# Fitting a nanobody to a Streptomyces cold-shock protein

The target is a cold-shock protein from Streptomyces, one of a family of small proteins known for binding single-stranded nucleic acids.

Target sequence: MPNGIVKWFDSGRGVGVIAQDGAGREVVAYWSAIQGDQDRRLIEGERVLFNVTQDAAGIRADNIHRLPAG

The site lies mostly on the target's β-strands. These carry the aromatic Trp8 and Tyr30, the hydrophobic Val15, Val17 and Val28, and the charged Asp10, Glu26, Asp55 and Arg60. Loops contribute Arg13, Glu44 and Ala57.

The binder is a 125-residue nanobody, numbered sequentially rather than by an antibody scheme, and it starts without a reliable placement on the target.

Starting sequence: QVQLVESGGGSVQAGGSLRLSCAASGSLSSLRTLGWFRQAPGKEREGVAALLVVAGVTYYADSVKGRFTVSLDNAKNTVYLQMNSLKPEDTALYYCAATDRFLKDRLDPSKYDYWGQGTQVTVSA

Here is the predicted structure of the unmutated complex.
Amino acid sequence: MPNGIVKWFDSGRGVGVIAQDGAGREVVAYWSAIQGDQDRRLIEGERVLFNVTQDAAGIRADNIHRLPAG
Amino acid sequence: QVQLVESGGGSVQAGGSLRLSCAASGSLSSLRTLGWFRQAPGKEREGVAALLVVAGVTYYADSVKGRFTVSLDNAKNTVYLQMNSLKPEDTALYYCAATDRFLKDRLDPSKYDYWGQGTQVTVSA
């Protein structure tokens, strides 16, 4: 699974951006794609694992897993 | 490279409406944030409206909320700014701008890479 860092996340609108590690481009992250228990949101600087999905609107992060700090 | 060309500016009386167009040429597939900016004489360029392309999310300056609407027609590679209930204070040179990044600071002109030459909007009392 691709690995990356959350550049920013707008919790009010449920949308953010992840910078992929390596040569990958930035991908949009929707709140609905975030996996886990509660508070489907991301924090700037947080590391995540995800899949990249391409559709007619562009590329997005899917199946997003937040990694523990540190 | 991307080139941006604004059109639709003109003179209207206060309370009137105008729709600005920004036709983009080149590869729009790399653009992620689109914005409208304006500059009145003697003032700094300020952000008016912005749109995140993939997410379809829009942002507006407080001074134009409820009066202006930004939209994108992907088929025509054209960004629109619908301006309703125009005021003399809206008089300015209006610019279309774009970048290949998904911006957090969407109304900050220093974050945009591509700019049009502008179209004049004049609102008389």

Every structure and binding outcome here comes from computation, with no experiment behind it. Each variant is made from, and compared with, the best design so far, called the reference.

## 1. V54K and F102V

Should we expect V54K with F102V to boost binding?

Prediction: No, expect a decline.

The binder gains a positive charge in CDR2 and loses an aromatic ring in CDR3. Neither design can be placed with confidence, so contacts cannot explain the drop.

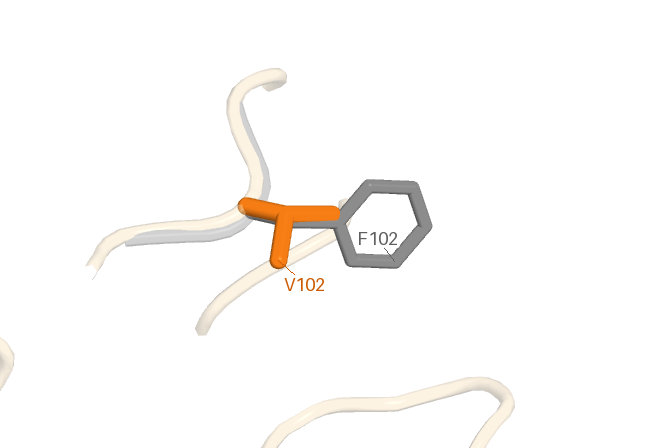
F102V, with the old binder overlaid on the new pose, the old side chain gray and the new one orange; target residues, blue elsewhere, are too distant to draw. These views use one predicted model apiece and draw its polar contacts as dashes; the description keeps to bonds found in a majority of the models.

## 2. S30K and R32G

What's the call on S30K with R32G: keep, cut or indifferent?

Prediction: Indifferent; modelled binding is about flat.

Together these mutations move a positive charge along CDR1. The pose stays uncertain, and the starting design remains the reference.

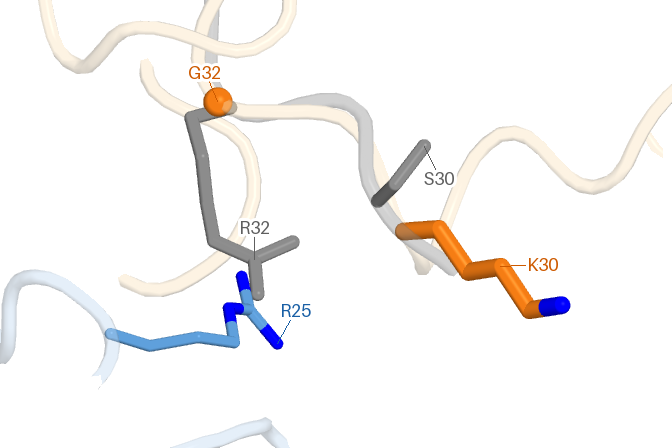
S30K and R32G, shown with target Arg25.

## 3. K104L

Is K104L affinity-enhancing, affinity-reducing or neutral?

Prediction: Affinity-reducing.

A charged CDR3 side chain becomes hydrophobic. The charge may be useful, but there is no dependable pose to show why.

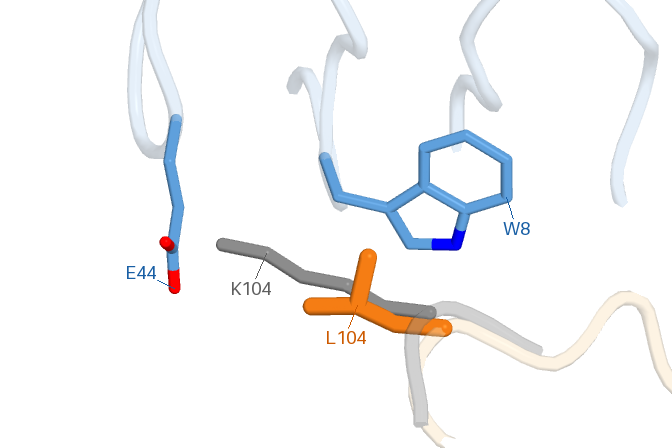
K104L, shown with target Trp8 and Glu44.

## 4. A55F and F102Y

Are A55F and F102Y tolerated without loss of affinity?

Prediction: Yes, and computed affinity even improves greatly.

The nanobody now has a well-defined pose. In CDR2, Phe55 rests against target Val15, Val17, Val28 and Tyr30, a hydrophobic patch that a ring can cover far better than alanine's methyl group. In CDR3, Tyr102 lies against target Val17, Glu26 and Val28, with backbone hydrogen bonds to Trp8 and Glu26.

The mutations arrive together, so neither can claim the gain alone. Both carry forward in the new reference.

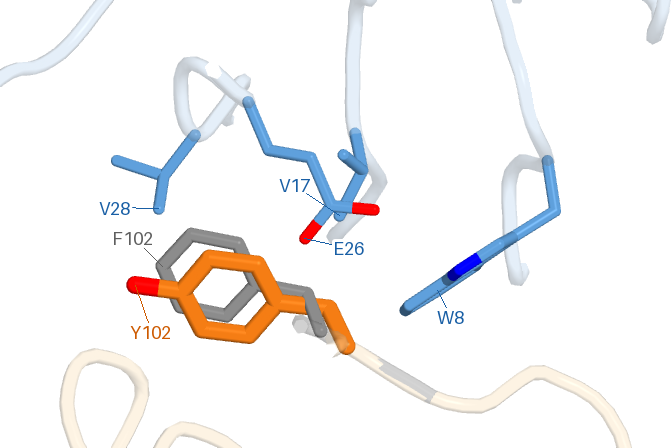
F102Y, shown with target Trp8, Val17, Glu26 and Val28.

## 5. F55A and K104L

What's the effect of F55A with K104L on binding?

Prediction: Strongly negative.

In the reference, binder Lys104 leans on target Trp8 and forms a salt bridge with Glu44, which leucine cannot do. Alanine, meanwhile, takes the ring off the target's valine patch. The pose becomes uncertain again, plausibly because two footholds go at once.

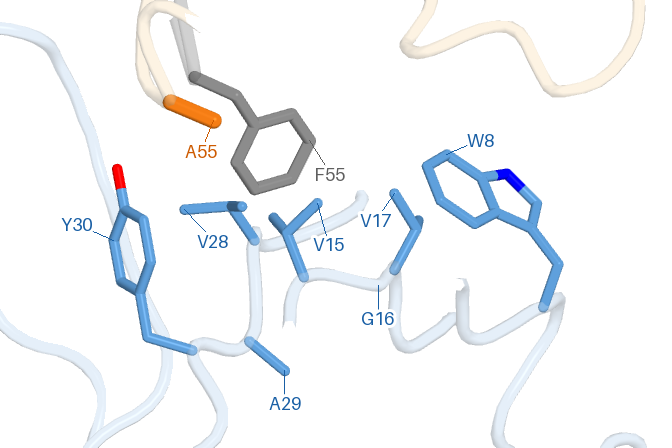
F55A, shown with target residues including Val15, Val17, Val28 and Tyr30.

## 6. L52V and F55Q

Is a boost in binding likely from L52V with F55Q?

Prediction: No, expect a steep decline.

Binder Leu52, a CDR2 residue that touches target Trp8, is shortened, and Phe55 gives way to a polar amide. No reliable pose survives. Glutamine is probably a poor partner for the target's valines, though the shorter Val52 may share the blame.

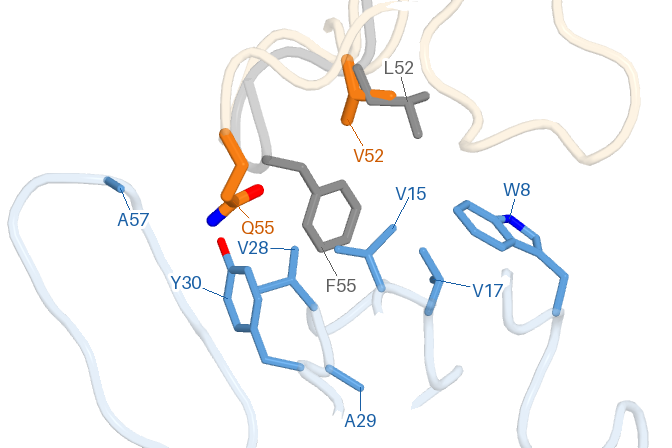
F55Q and L52V overlaid on the earlier pose, with target residues including Trp8, Val15, Val28 and Tyr30.

## 7. F55L and R106S

Keep, cut or indifferent: where does F55L with R106S land?

Prediction: Cut; modelled binding worsens.

Binder Leu55 still meets target Val15, Val28 and Tyr30 but misses Val17. In CDR3, Ser106 gives up the contact that arginine makes with target Trp8.

Two polar links also disappear: the hydrogen bond from binder Tyr59 to target Asp10, and the salt bridge from binder Lys104 to target Glu44. Leucine looks like a partial substitute for the ring, but its effect cannot be separated from that of R106S.

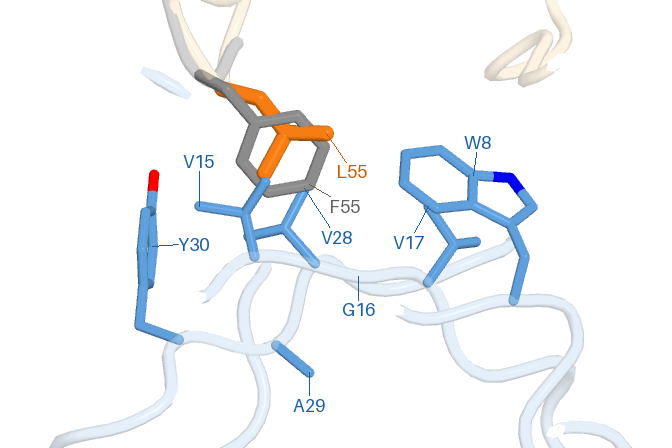
F55L, shown with target residues including Val15, Val17, Val28 and Tyr30.

## 8. V54Y

How does V54Y classify: affinity-enhancing, affinity-reducing or neutral?

Prediction: Affinity-enhancing, by a large margin.

Binder Val54 reaches only target Ala57. Tyrosine keeps that contact, spreads across Val28, Tyr30, Asp55 and Gly58, and hydrogen-bonds to Asp55 and Arg60. This part of the target mixes hydrophobic and charged groups, which likely suits a ring tipped with a hydroxyl.

The neighbouring binder Phe55 loses touch with target Val17, apparently an affordable cost. The gain belongs to this single mutation, which joins the reference.

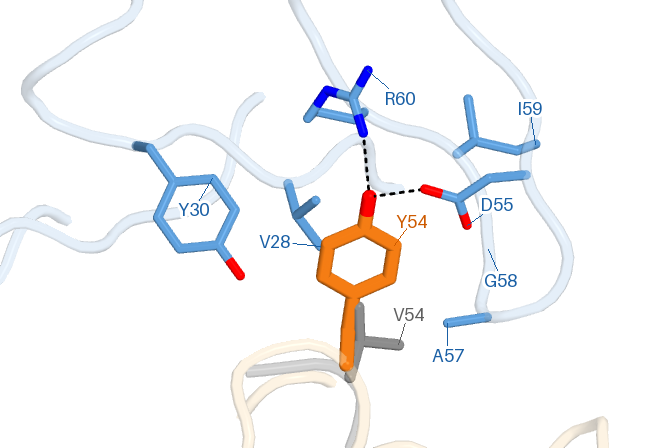
V54Y, shown with target residues including Val28, Tyr30, Asp55, Ala57 and Arg60.

## 9. Y54L and F55I

Can the binder take Y54L and F55I without losing affinity?

Prediction: No, a large loss is expected.

Both CDR2 rings become aliphatic side chains. Leu54 touches only target Ala57 and has no hydroxyl for hydrogen bonding, while Ile55 keeps target Val15 and Val28 but loses Tyr30. Binder Tyr102 also stops packing against target Glu26. Hydrophobicity alone seems insufficient for this pair of positions.

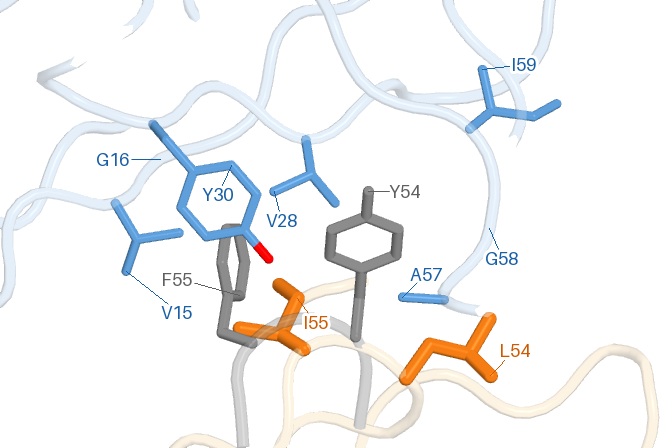
Y54L and F55I, shown with target residues including Val15, Val28, Tyr30 and Ala57.

## 10. F55V and K104I

In brief, what do F55V and K104I do to binding?

Prediction: The effect is sharply negative.

Binder Val55 holds on to target Val15 and Val28 but falls short of Tyr30. Binder Ile104 stays against target Trp8 but cannot pair with Glu44.

Elsewhere in the binder, Tyr59 loses its hydrogen bond to target Asp10, and Arg106 leaves target Trp8. New packing between binder Tyr54 and target Arg60 evidently does not compensate.

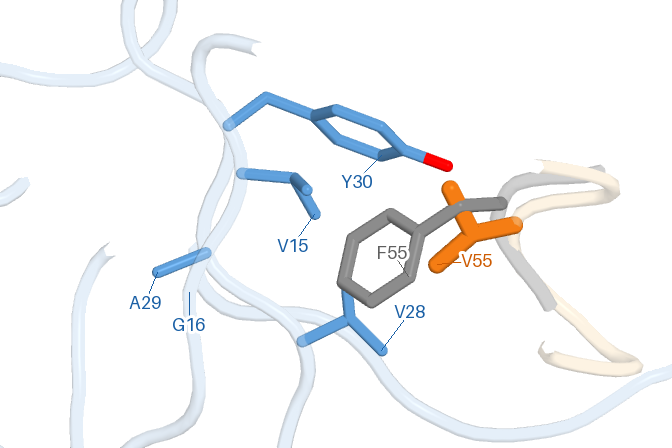
F55V, shown with target residues including Val15, Val28 and Tyr30.

## 11. F55A and R106M

Should we expect tighter binding from F55A with R106M?

Prediction: No, expect it to be much weaker.

Binder Ala55 retains only target Tyr30. In the current reference, binder Arg106 sits against target Trp8 and forms a salt bridge with Asp10, whereas methionine merely grazes Arg13. The bridge from binder Lys104 to target Glu44 goes too.

Binder Tyr54 picks up target Ile59 and Arg60, but the uncovered valines and broken charge pairs probably matter more.

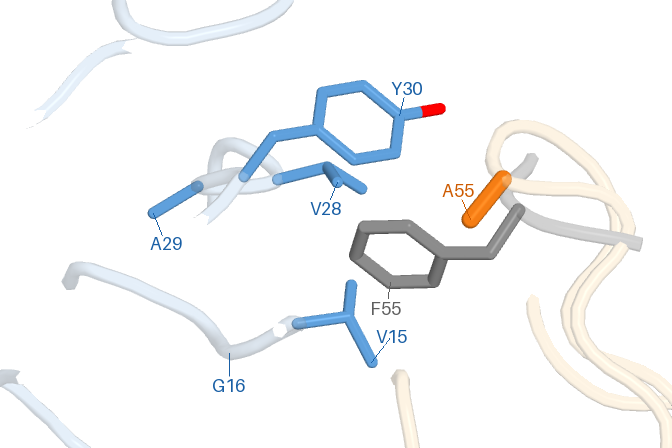
F55A, shown with target residues including Val15, Val28 and Tyr30.

## 12. Y102N and K104V

What's the verdict on Y102N with K104V: keep, cut or indifferent?

Prediction: Cut; computed binding is far worse.

CDR3 loses both the ring that lies on target Val17, Glu26 and Val28 and the charge that pairs with target Glu44. The nanobody can no longer be placed reliably, even with its Tyr54 and Phe55 intact. This suggests that CDR2 cannot hold the interface alone.

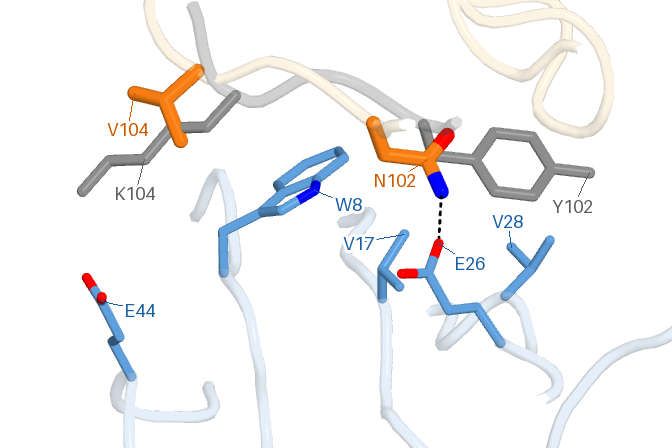
Y102N and K104V, shown with target Trp8, Val17, Glu26, Val28 and Glu44.

## 13. L103M and K104Q

Does L103M with K104Q enhance affinity, reduce it or leave it alone?

Prediction: It reduces affinity.

Binder position 103 only brushes target Trp8, whether it holds leucine or methionine. Binder Gln104 preserves the packing on that ring but, being neutral, loses the salt bridge to target Glu44. The missing charge is the likelier cause, consistent with the decline in every variant that replaces Lys104.

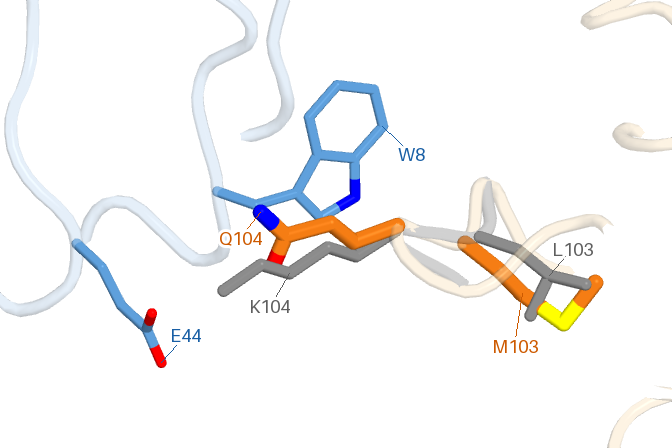
K104Q and L103M, shown with target Trp8 and Glu44.

## 14. D100N and R106W

Are D100N and R106W tolerated with affinity intact?

Prediction: No, much of the modelled affinity is lost.

In CDR3, Asn100 drops aspartate's marginal contact with target Glu26. Binder Trp106 finds no lasting partner, giving up arginine's contacts with target Trp8 and Asp10, and binder Lys104 loses its bridge to target Glu44. Bulk appears to be no replacement for a flexible, positive side chain, although D100N may also contribute.

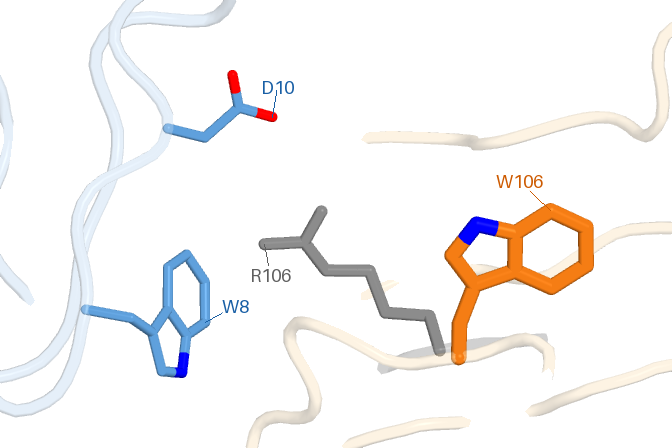
R106W, shown with target Trp8 and Asp10.

## 15. R32K and G56D

What's the effect of R32K with G56D on binding?

Prediction: Positive.

In CDR1, Lys32 just reaches target Glu26, where arginine has no consistent contact. In CDR2, position 56 has no stable partner before or after. Such small contact changes do not explain the gain or reveal which mutation provides it. Both enter the reference.

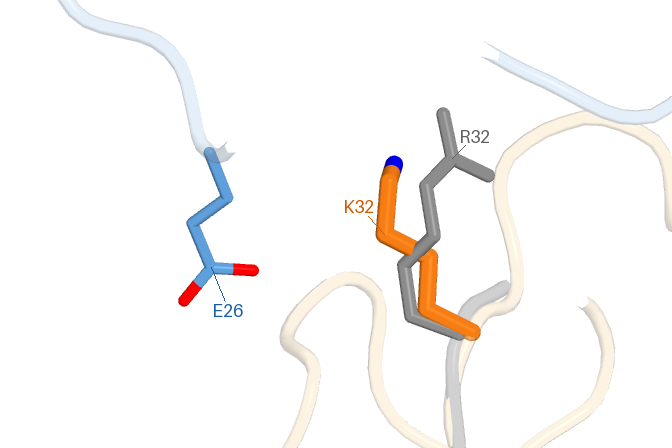
R32K, shown with target Glu26.

## 16. T33F and L52F

Should T33F with L52F boost binding?

Prediction: No, expect little or no change.

In CDR1, Phe33 makes a contact with target Trp8 that threonine lacks, and binder Phe52 extends beyond Trp8 to target Val15 and Val28. Binder Phe55 also gains target Ala29.

In exchange, binder Tyr54 loses target Tyr30, and binder Tyr102 swaps its backbone hydrogen bonds with target Trp8 and Glu26 for a bond to Lys7. Gains and losses seem to cancel, and the reference stays as it is.

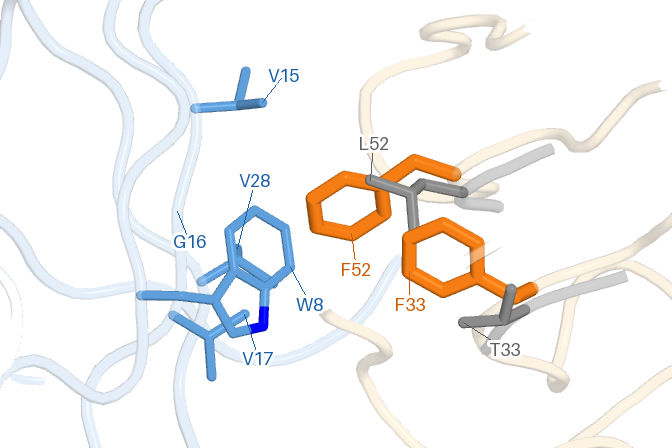
L52F and T33F, shown with target Trp8, Val15, Gly16, Val17 and Val28.

## 17. T33F and D105E

Is T33F with D105E a case of keep, cut or indifferent?

Prediction: Cut; expected binding falls sharply.

Neither binder position engages the target steadily, before or after, yet the CDR2 contacts change. Binder Leu52, Tyr54 and Phe55 lose target Trp8, Tyr30 and Val15 respectively, while binder Val57 picks up Val15. The harm therefore looks indirect, perhaps through altered loop shape.

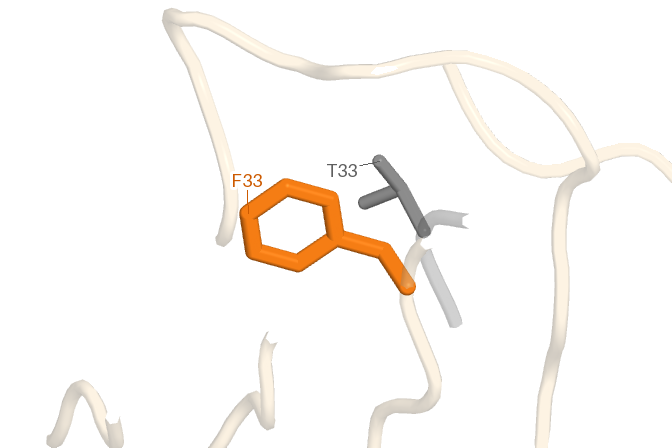
T33F, with no target residue near enough to draw.

## 18. L52F and D105E

Is the L52F and D105E variant affinity-enhancing, affinity-reducing or neutral?

Prediction: Strongly affinity-reducing.

Binder Phe52 touches target Trp8 just as leucine does, and position 105 in CDR3 still has no steady partner. Binder Arg106 loses target Trp8, but that alone hardly explains so large a fall.

Both variants containing D105E fare badly, whereas T33F and L52F together are about neutral. That casts suspicion on D105E, though it is never tested alone.

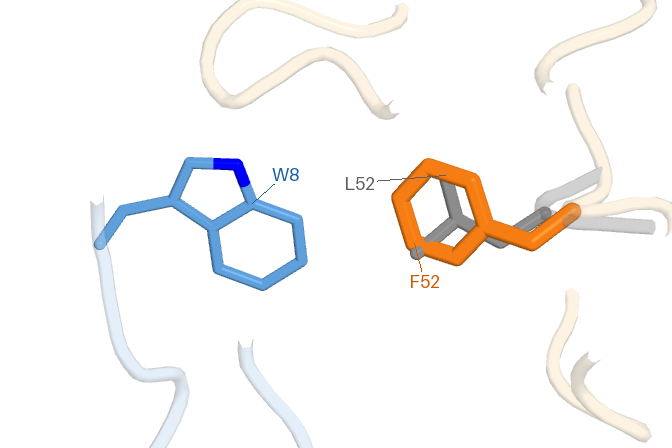
L52F, shown with target Trp8.

## The resulting design

The best design overall is variant 15, which carries R32K, V54Y, A55F, G56D and F102Y. It is predicted to bind far better than the starting nanobody, with a confidently modelled interface.

Final sequence: QVQLVESGGGSVQAGGSLRLSCAASGSLSSLKTLGWFRQAPGKEREGVAALLVYFDVTYYADSVKGRFTVSLDNAKNTVYLQMNSLKPEDTALYYCAATDRYLKDRLDPSKYDYWGQGTQVTVSA

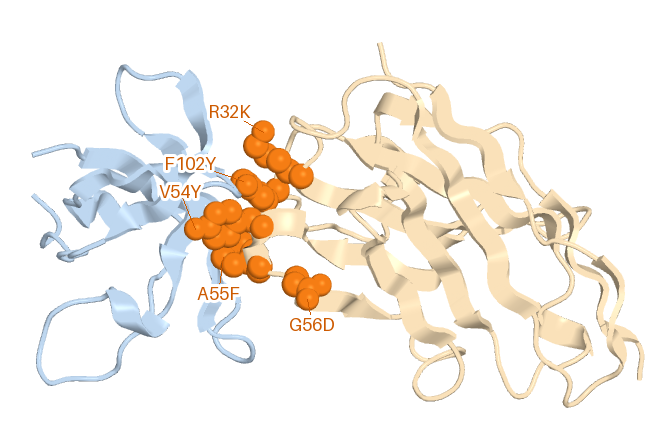
The whole final complex, with the target pale blue, the binder pale orange and the side chains that differ from the start as orange spheres.

## What this target wants from a binder

The predictions favor aromatic rings spread over the target's valine-rich strands. The clearest case is binder Tyr54, which packs against target Val28, Tyr30, Ala57 and Gly58 and hydrogen-bonds to Asp55. Beside it, binder Phe55 covers target Val15, Val28 and Tyr30. From CDR3, Tyr102 covers target Val17, Glu26 and Val28 and adds backbone hydrogen bonds.

Around target Trp8, the models favor long, positive side chains: binder Lys104, which also pairs with target Glu44, and binder Arg106. Binder Leu52 touches the same ring. Further along CDR2, Val57, Thr58 and Tyr59 meet target Arg13, and Tyr59 also hydrogen-bonds to target Asp10. Binder Lys32 and Asp56 are favored as a pair, for reasons that remain unclear.

Most of the warnings come from paired mutations, so they are less certain position by position. The predictions argue against smaller, non-aromatic residues at binder positions 54, 55 and 102, against removing the charge at 104 or 106, and probably against lengthening Asp105. Extra rings at 33 and 52 bring no predicted benefit, likely because their new contacts come at the expense of existing ones.